Designing a minibinder for a putative transcriptional regulator

The site on this putative transcriptional regulator from Pseudomonadota poses a mixed chemical problem. Leucines and glycines lie among charged side chains, across helices and loops, so a binder must cover nonpolar surface while accommodating charges and backbone polar groups. Here the binder is a 67-residue helical protein.

Target sequence: MSALTIGKLAKQVDLSVETLRYYERLGLIAPQQRSEAGYRLYRPDAVRRLRFIRRAQALGFSLGEVAELLALSGNPDASAGEVKALTQAKIADIERRIRDLERMRDALSGLAEHCPGHRATTVDCPILGALNGEDQ

Starting binder: SVEEAVRRMRELLREYKEAAARGDEEEAERINEEFIAVRQRMGDNPESRELGRLHGEMIKAYLAANQ

Computed backbone of the complex, before any changes:
């Protein structure tokens, strides 16, 4: 159960020291103590906490939601229903984003279908026209 | 106590939003540091759900102000 310097912790989780200090500023990690030389010392379980944060972000949770998940996971009396509710809200958010992306794809497909391509200049390009706010 | 920490964290969150809204970056940073210190002192006890929720709200406010 040896303590980890911030540099060793960063290397073990493949993150920059800058990122770990950012997480510390947000309160997502904290050093257990400081060495006699004054640098931060972390418990080995900080590795598991950082991996939890990374996995939750990969699933689309914001850092604020990650803080909430961390609090729930650290409370043995917390209801699994609370974690389920957060997850269901995230699924709904993802479903909205999928619909938004489908609309974006359809809009771009329509613009691309009507673009003359290499045979014309940018003067009459419908893609650039839409981006410049031109009607029609 | 947990109750006192929750009450203090609610106050600090409100103050942070006000400082950020007026552009007082130095005060906003001081408030964030105090909020996190309060939160970290409670981290070894069974977490109240409200501590985690308030922590999440502070992160949201911090990210919005620093974008």
């Amino acid at each position: 159960m040896s303590a980890l310097t911030i540099g060793k912790l960063a290397k073990q989780v493949d993150l920059s020291v800058e990122t770990l200090r950012y997480y510390e500023r947000l309160g997502l990690i904290a050093p257990q103590q400081r060495s006699e030389a004054g640098y931060r010392l972390y418990r080995p379980d900080a590795v598991r906490r950082l991996r939890f944060i990374r996995r939750a972000q990969a699933l689309g949770f914001s850092l604020g939601e990650v803080a909430e998940l961390l609090a729930l996971s650290g409370n043995p009396d917390a209801s699994a229903g609370e974690v389920k509710a957060l997850t269901q809200a995230k699924i709904a958010d993802i479903e909205r984003r999928i619909r938004d992306l489908e609309r974006m794809r359809d809009a771009l497909s329509g613009l691309a279908e009507h673009c003359p391509g290499h045979r014309a200049t940018t003067v009459d390009c419908p893609i650039l026209g839409a981006l410049n706010g031109e009607d029609q | 106590s947990v109750e006192e920490a929750v009450r203090r964290m609610r106050e600090l969150l409100r103050e942070y939003k006000e400082a950020a809204a007026r552009g007082d970056e130095e005060e906003a940073e001081r408030i964030n540091e105090e909020f996190i210190a309060v939160r970290q002192r409670m981290g070894d006890n069974p977490e109240s759900r409200e501590l985690g929720r308030l922590h999440g709200e502070m992160i949201k406010a911090y990210l919005a102000a620093n974008q």

All structures and binding outcomes here come from computation, and none has been measured. Each variant is built on and compared with the parent sequence, the best design so far, and its edits are dropped unless stated otherwise. Residues belong to the binder unless marked as the target's.

1. The variant p.His55Phe/p.Ile59Met/p.Leu63Glu alters helix 3. His55 hydrogen-bonds to the backbone of target Leu26, Ile59 lies against target Leu26, Leu28, Leu63 and Gly64, and the binder's Leu63 touches target Tyr22. The combination is worth a look because it greatly impairs predicted binding. No reliable pose emerges. Phenylalanine cannot make histidine's hydrogen bond, but any of the edits could be responsible.

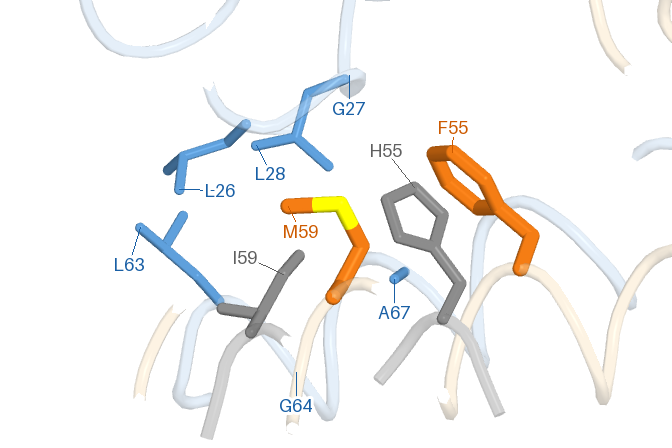
Edits p.His55Phe/p.Ile59Met near target Leu26, Gly27 and Leu63, with old side chains gray, new ones orange and target residues blue. These views use one predicted model apiece and draw its polar contacts as dashes; some don't hold up in repeat predictions, and the text doesn't count them.

2. In p.Asn32His/p.Glu47Asn, the original Asn32 in helix 2 bonds to the backbone of target Arg25, and Glu47, in a loop, grazes target Asn75. As a result of these edits, predicted affinity increases. His32 and Tyr62 now rest against target Arg25, and Glu29 forms a salt bridge with it. Asn47 skims target Asn75 and Asp77. Enclosing the arginine may help, as may removing a negative charge near the aspartate. Both edits enter the parent sequence.

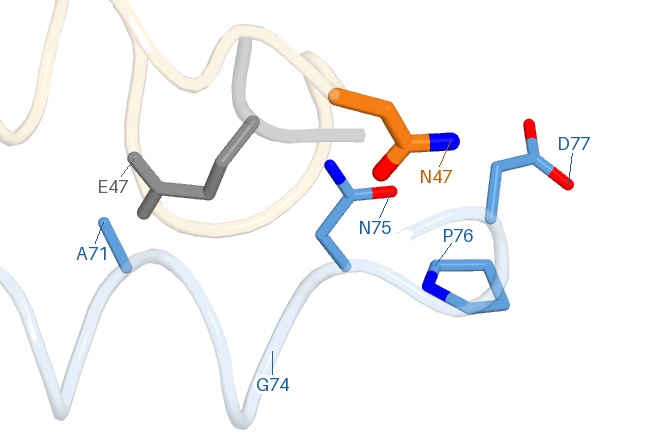
Edit p.Glu47Asn beside target Asn75, Pro76 and Asp77.

3. With p.Arg53Asn/p.His55Leu, the affected residues are Arg53, which brushes target Glu68, and the backbone-bonding His55. Carrying these edits, the design is probably a much weaker binder than the parent sequence. Leu55 still covers target Gly27 and Ala67 but makes no hydrogen bond, and Ile36 and Gln40 lose their contacts with target Gly27. Asn53 stays marginal, so the missing histidine bond is the likelier cause.

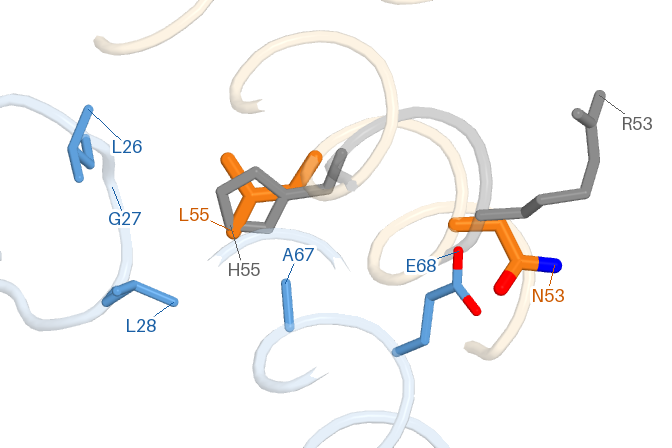
Edits p.Arg53Asn/p.His55Leu near target Leu26, Gly27, Ala67 and Glu68.

4. The variant p.Gly52Asn/p.His55Ser replaces His55 along with Gly52, which lightly touches target Ala67, Glu68 and Ala71. After these edits, the binder is predicted to hold on far more loosely than the parent sequence. Its placement is uncertain. Serine may be too short to reach the target backbone, and asparagine may crowd the target helix.

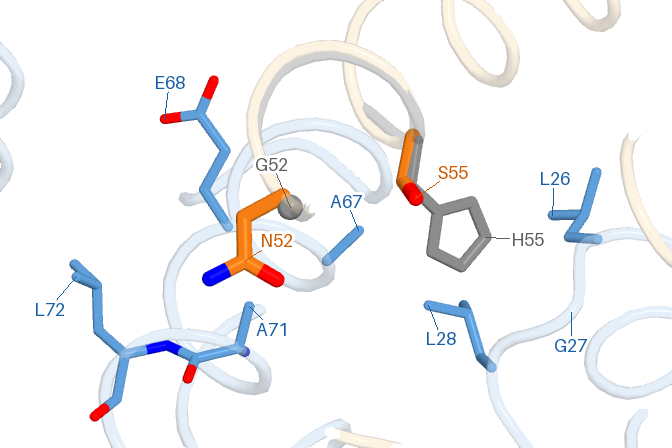
Edits p.Gly52Asn/p.His55Ser, laid onto the earlier pose, near target Leu26, Ala67 and Ala71.

5. In p.Gly56Leu/p.Ile59Met, Gly56 starts just within reach of target Gly64 and Ala67, beside Ile59 and its leucine cluster. If these edits are introduced, the computed verdict is severe impairment. There is no trustworthy pose to inspect, though added bulk could keep the helices apart.

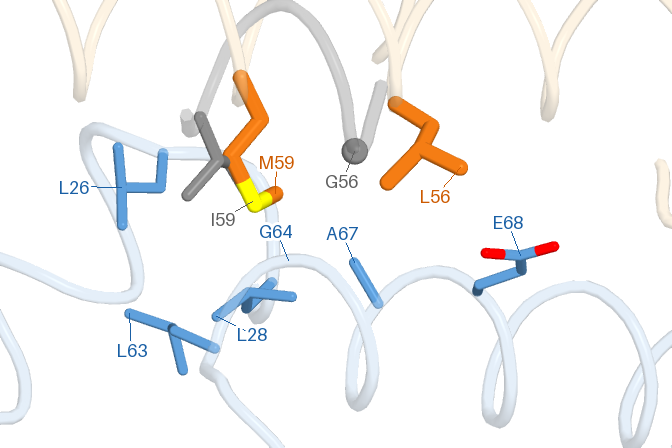
Edits p.Gly56Leu/p.Ile59Met near target Leu63, Gly64 and Ala67.

6. The loop edits p.Asp44Pro/p.Asn47Glu replace Asp44, which forms a salt bridge with target Arg49, and Asn47, which skims target Asn75 and Asp77. They merit a look because they impair modelled binding. The backbone of Pro44 bonds to target Arg49, but Arg39 now brings a like charge close to it. Glu47 remains peripheral. A poorer charge balance may contribute.

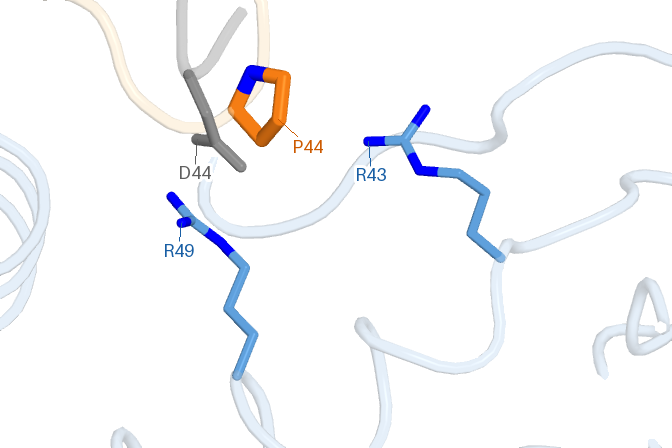
Edit p.Asp44Pro near target Arg43 and Arg49, with the old binder laid onto the new pose.

7. The variant p.Asp44Ser/p.Tyr62Ile changes that same aspartate and Tyr62, which hydrogen-bonds to target Arg25 and lies against it and target Leu26. As a result, predicted affinity holds about level. Ser44 has no lasting contact, while Ile62 still covers target Leu26. His32 gains hydrogen bonds to target Arg25, perhaps compensating. Neither original residue appears indispensable.

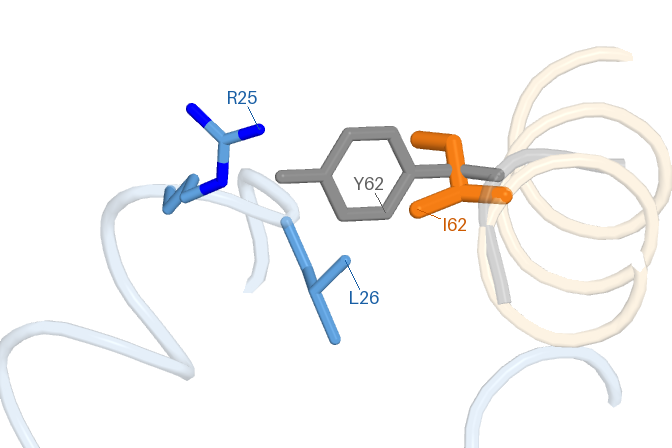
Edit p.Tyr62Ile beside target Arg25 and Leu26.

8. In p.His32Gln/p.Gln40Leu, His32 starts against target Arg25, while Gln40 bonds to the backbone of target Gly27 and touches target Ala30. Carrying the pair, the design is expected to be a far weaker binder. Gln32 only grazes the arginine, and Leu40 keeps just the alanine contact. Helix 2 seems to lose two footholds at once.

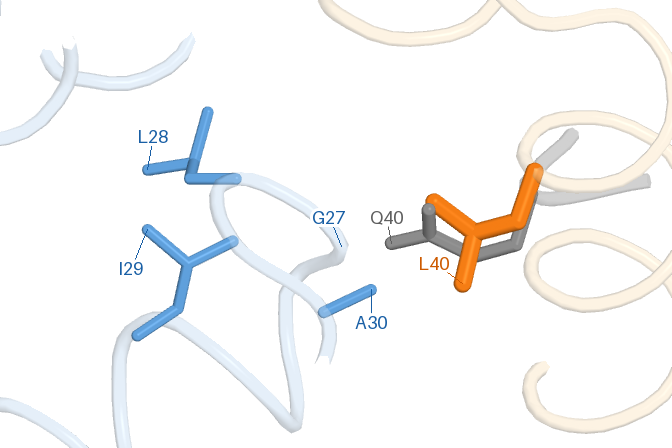
Edit p.Gln40Leu beside target Gly27 and Ala30.

9. The variant p.Arg49Glu/p.Ile59Met alters the binder's Arg49, salt-bridged to target Glu82, and Ile59 in the leucine cluster. After these edits, the modelled hold is much looser. Met59 keeps the isoleucine's partners, but Glu49, though touching target Leu72 and Ala78, sits near target Glu82. Repulsion is plausible, although methionine's flexibility could also cost something.

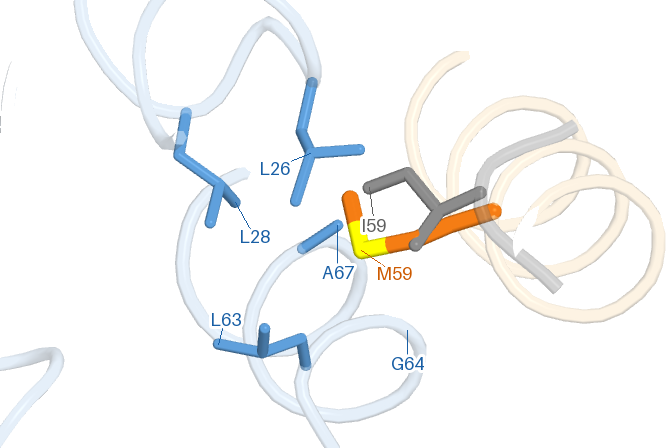
Edit p.Ile59Met among target Leu26, Leu28, Leu63 and Gly64.

10. In p.Glu29Tyr/p.Tyr62Glu, both original residues engage target Arg25, Glu29 by a salt bridge and Tyr62 by a hydrogen bond and packing. If these edits are made, the predicted verdict is major impairment. Tyr29 finds no steady partner. Glu62 forms a salt bridge with the arginine but leaves target Leu26. Since isoleucine is tolerated here in variant 7, nonpolar cover may matter more than charge pairing.

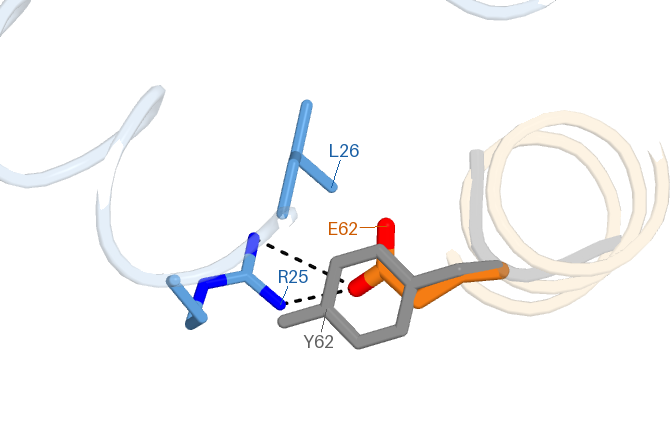
Edit p.Tyr62Glu beside target Arg25 and Leu26.

11. The variant p.Ile36Thr/p.Ile59Val shrinks Ile36, which covers target Gly27, and Ile59, which reaches three target leucines. It is worth examining because it sharply impairs computed binding. Thr36 bonds to the backbone of target Arg25 instead, Val59 misses target Leu28, and Gln40 loses its backbone bond. The new hydrogen bond apparently cannot repay these losses.

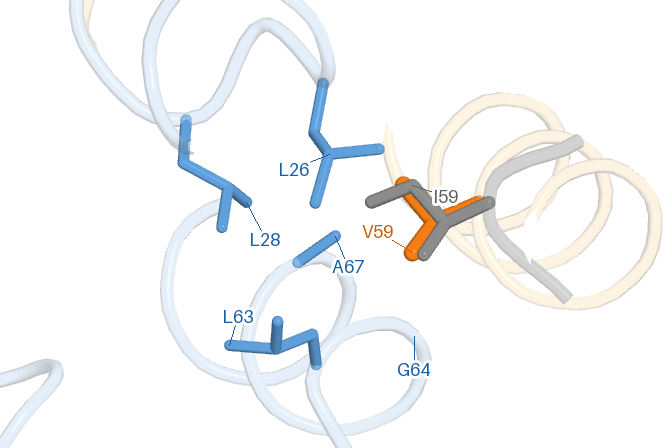
Edit p.Ile59Val among target Leu26, Leu28 and Leu63.

12. In p.Asn47Glu/p.Gly52Ser, both original residues make only glancing contacts, Asn47 with target Asn75 and Asp77, and Gly52 with target Ala67, Glu68 and Ala71. As a result of the edits, predicted affinity falls steeply. The new contacts are equally faint, and Gln40 loses its backbone bond. Serine may nudge the helices apart, but the contacts do not explain so large a drop.

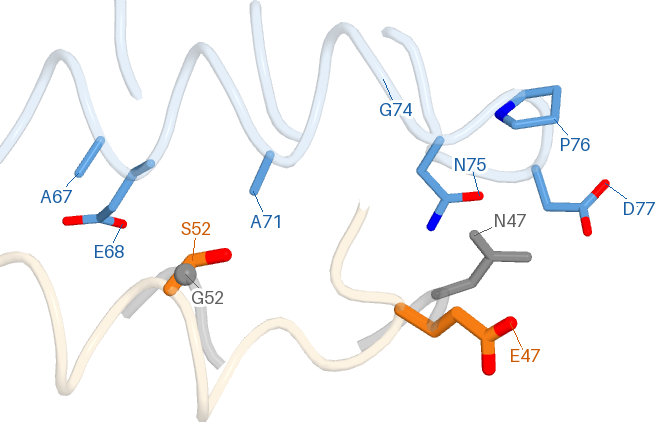
Edits p.Asn47Glu/p.Gly52Ser near target Glu68, Ala71 and Asn75.

13. The variant p.Gln40Thr/p.Arg53Lys/p.Gly56Tyr replaces Gln40, bonded to target Gly27, Arg53, brushing target Glu68, and Gly56, skimming target Gly64 and Ala67. Carrying these, the design is probably a weaker binder. Tyr56 settles against target Gly64 and Glu65, so a large residue can fit here, and Lys53 stays marginal. Thr40 loses the backbone bond, which may outweigh the added packing.

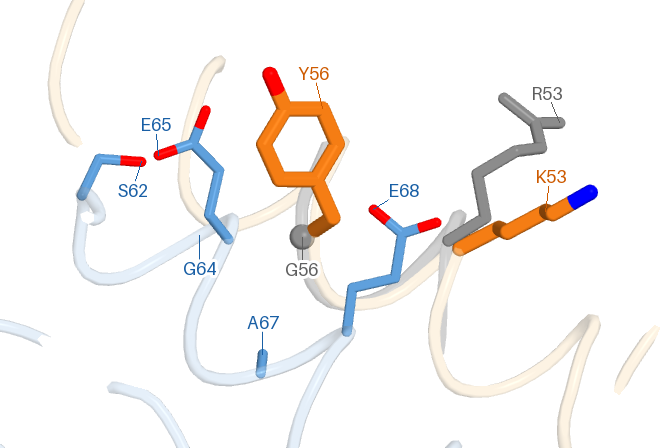
Edits p.Arg53Lys/p.Gly56Tyr near target Gly64, Glu65 and Glu68.

14. In p.Asn47Trp/p.Arg49Gly, Asn47 starts at the fringe near target Asn75, and the binder's Arg49 pairs with target Glu82. After these edits, the binder is expected to hold on more loosely. Trp47 only grazes target Asn75, and Gly49 scarcely reaches target Leu72. Nothing replaces the arginine's contacts, and glycine may also destabilize the helix.

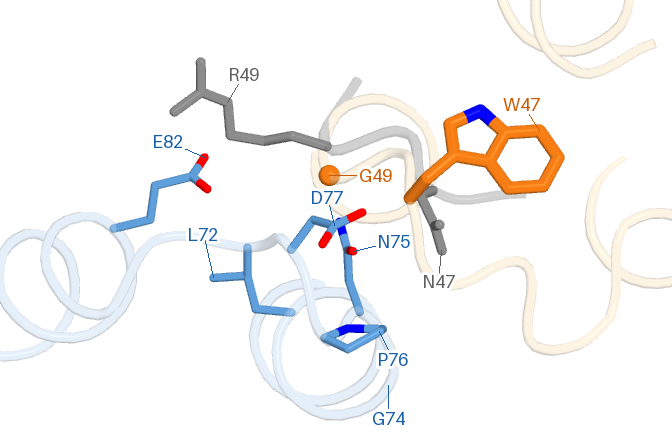
Edits p.Asn47Trp/p.Arg49Gly near target Leu72, Asn75 and Glu82.

15. The variant p.Asp44Arg/p.Ile59Val changes Asp44, paired with target Arg49, and Ile59 in the leucine cluster. If it is introduced, the modelled verdict is impairment. Arg44 forms a salt bridge with target Asp45 but presses against the like-charged target Arg43. Val59 again misses target Leu28. Either repulsion or thinner packing could be responsible.

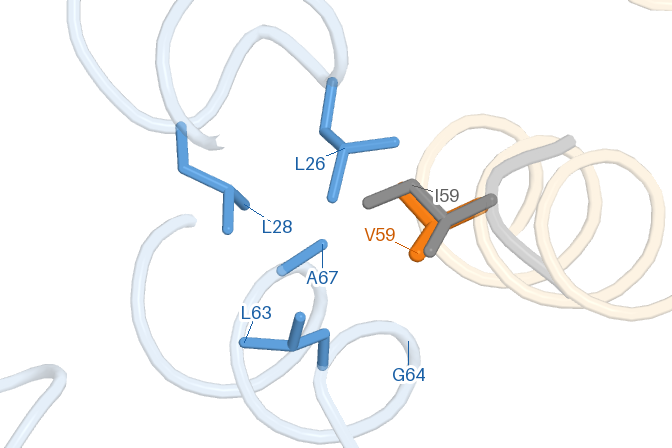
Edit p.Ile59Val near target Leu28, Leu63 and Gly64.

16. In p.Arg49Thr/p.Lys60Glu/p.Leu63Ile, the binder's Arg49 starts paired with target Glu82, Lys60 has no steady partner, and the binder's Leu63 touches target Tyr22. The set is worth a look because it improves predicted binding. Thr49 rests on target Leu72, and Ile63 on target Leu63. Glu60 hydrogen-bonds to target Ser62 and the backbone of target Gly64, as suits a carboxylate at the start of a helix. Together these contacts seem to outweigh the lost salt bridge, and all three edits are kept.

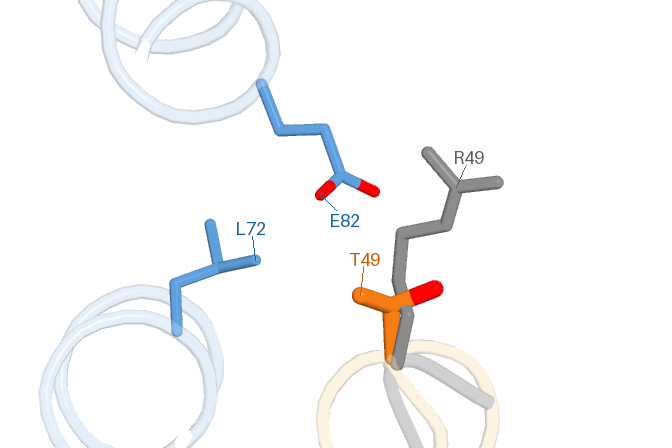
Edit p.Arg49Thr near target Leu72 and Glu82.

The best design overall carries p.Asn32His/p.Glu47Asn/p.Arg49Thr/p.Lys60Glu/p.Leu63Ile. It is predicted to bind far better than the starting binder, with a confidently modelled interface.

Final binder: SVEEAVRRMRELLREYKEAAARGDEEEAERIHEEFIAVRQRMGDNPNSTELGRLHGEMIEAYIAANQ

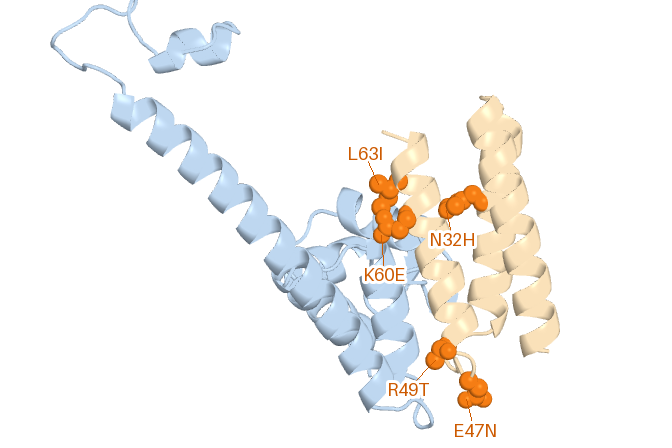
The final complex, with the target pale blue, the binder pale orange and side chains that differ from the start as orange spheres.

Because the edits always come in groups, preferences at single positions remain inferences. The predictions favor hydrogen bonds to the target's backbone, from His55 to target Leu26, Gln40 to target Gly27 and Glu60 to target Gly64. They favor nonpolar packing alongside, with isoleucine at 59 in the leucine cluster, at 36 over target Gly27 and at 63 against target Leu63, and threonine at 49 on target Leu72. Target Arg25 suits His32 and Glu29, while position 62 wants a side chain that covers target Leu26, such as tyrosine or isoleucine. Glycine at 52 and 56 and asparagine at 47 remain the safest choices. The predictions argue against giving up the backbone bonds, shortening Ile59, or placing like charges near target Glu82 and Arg43.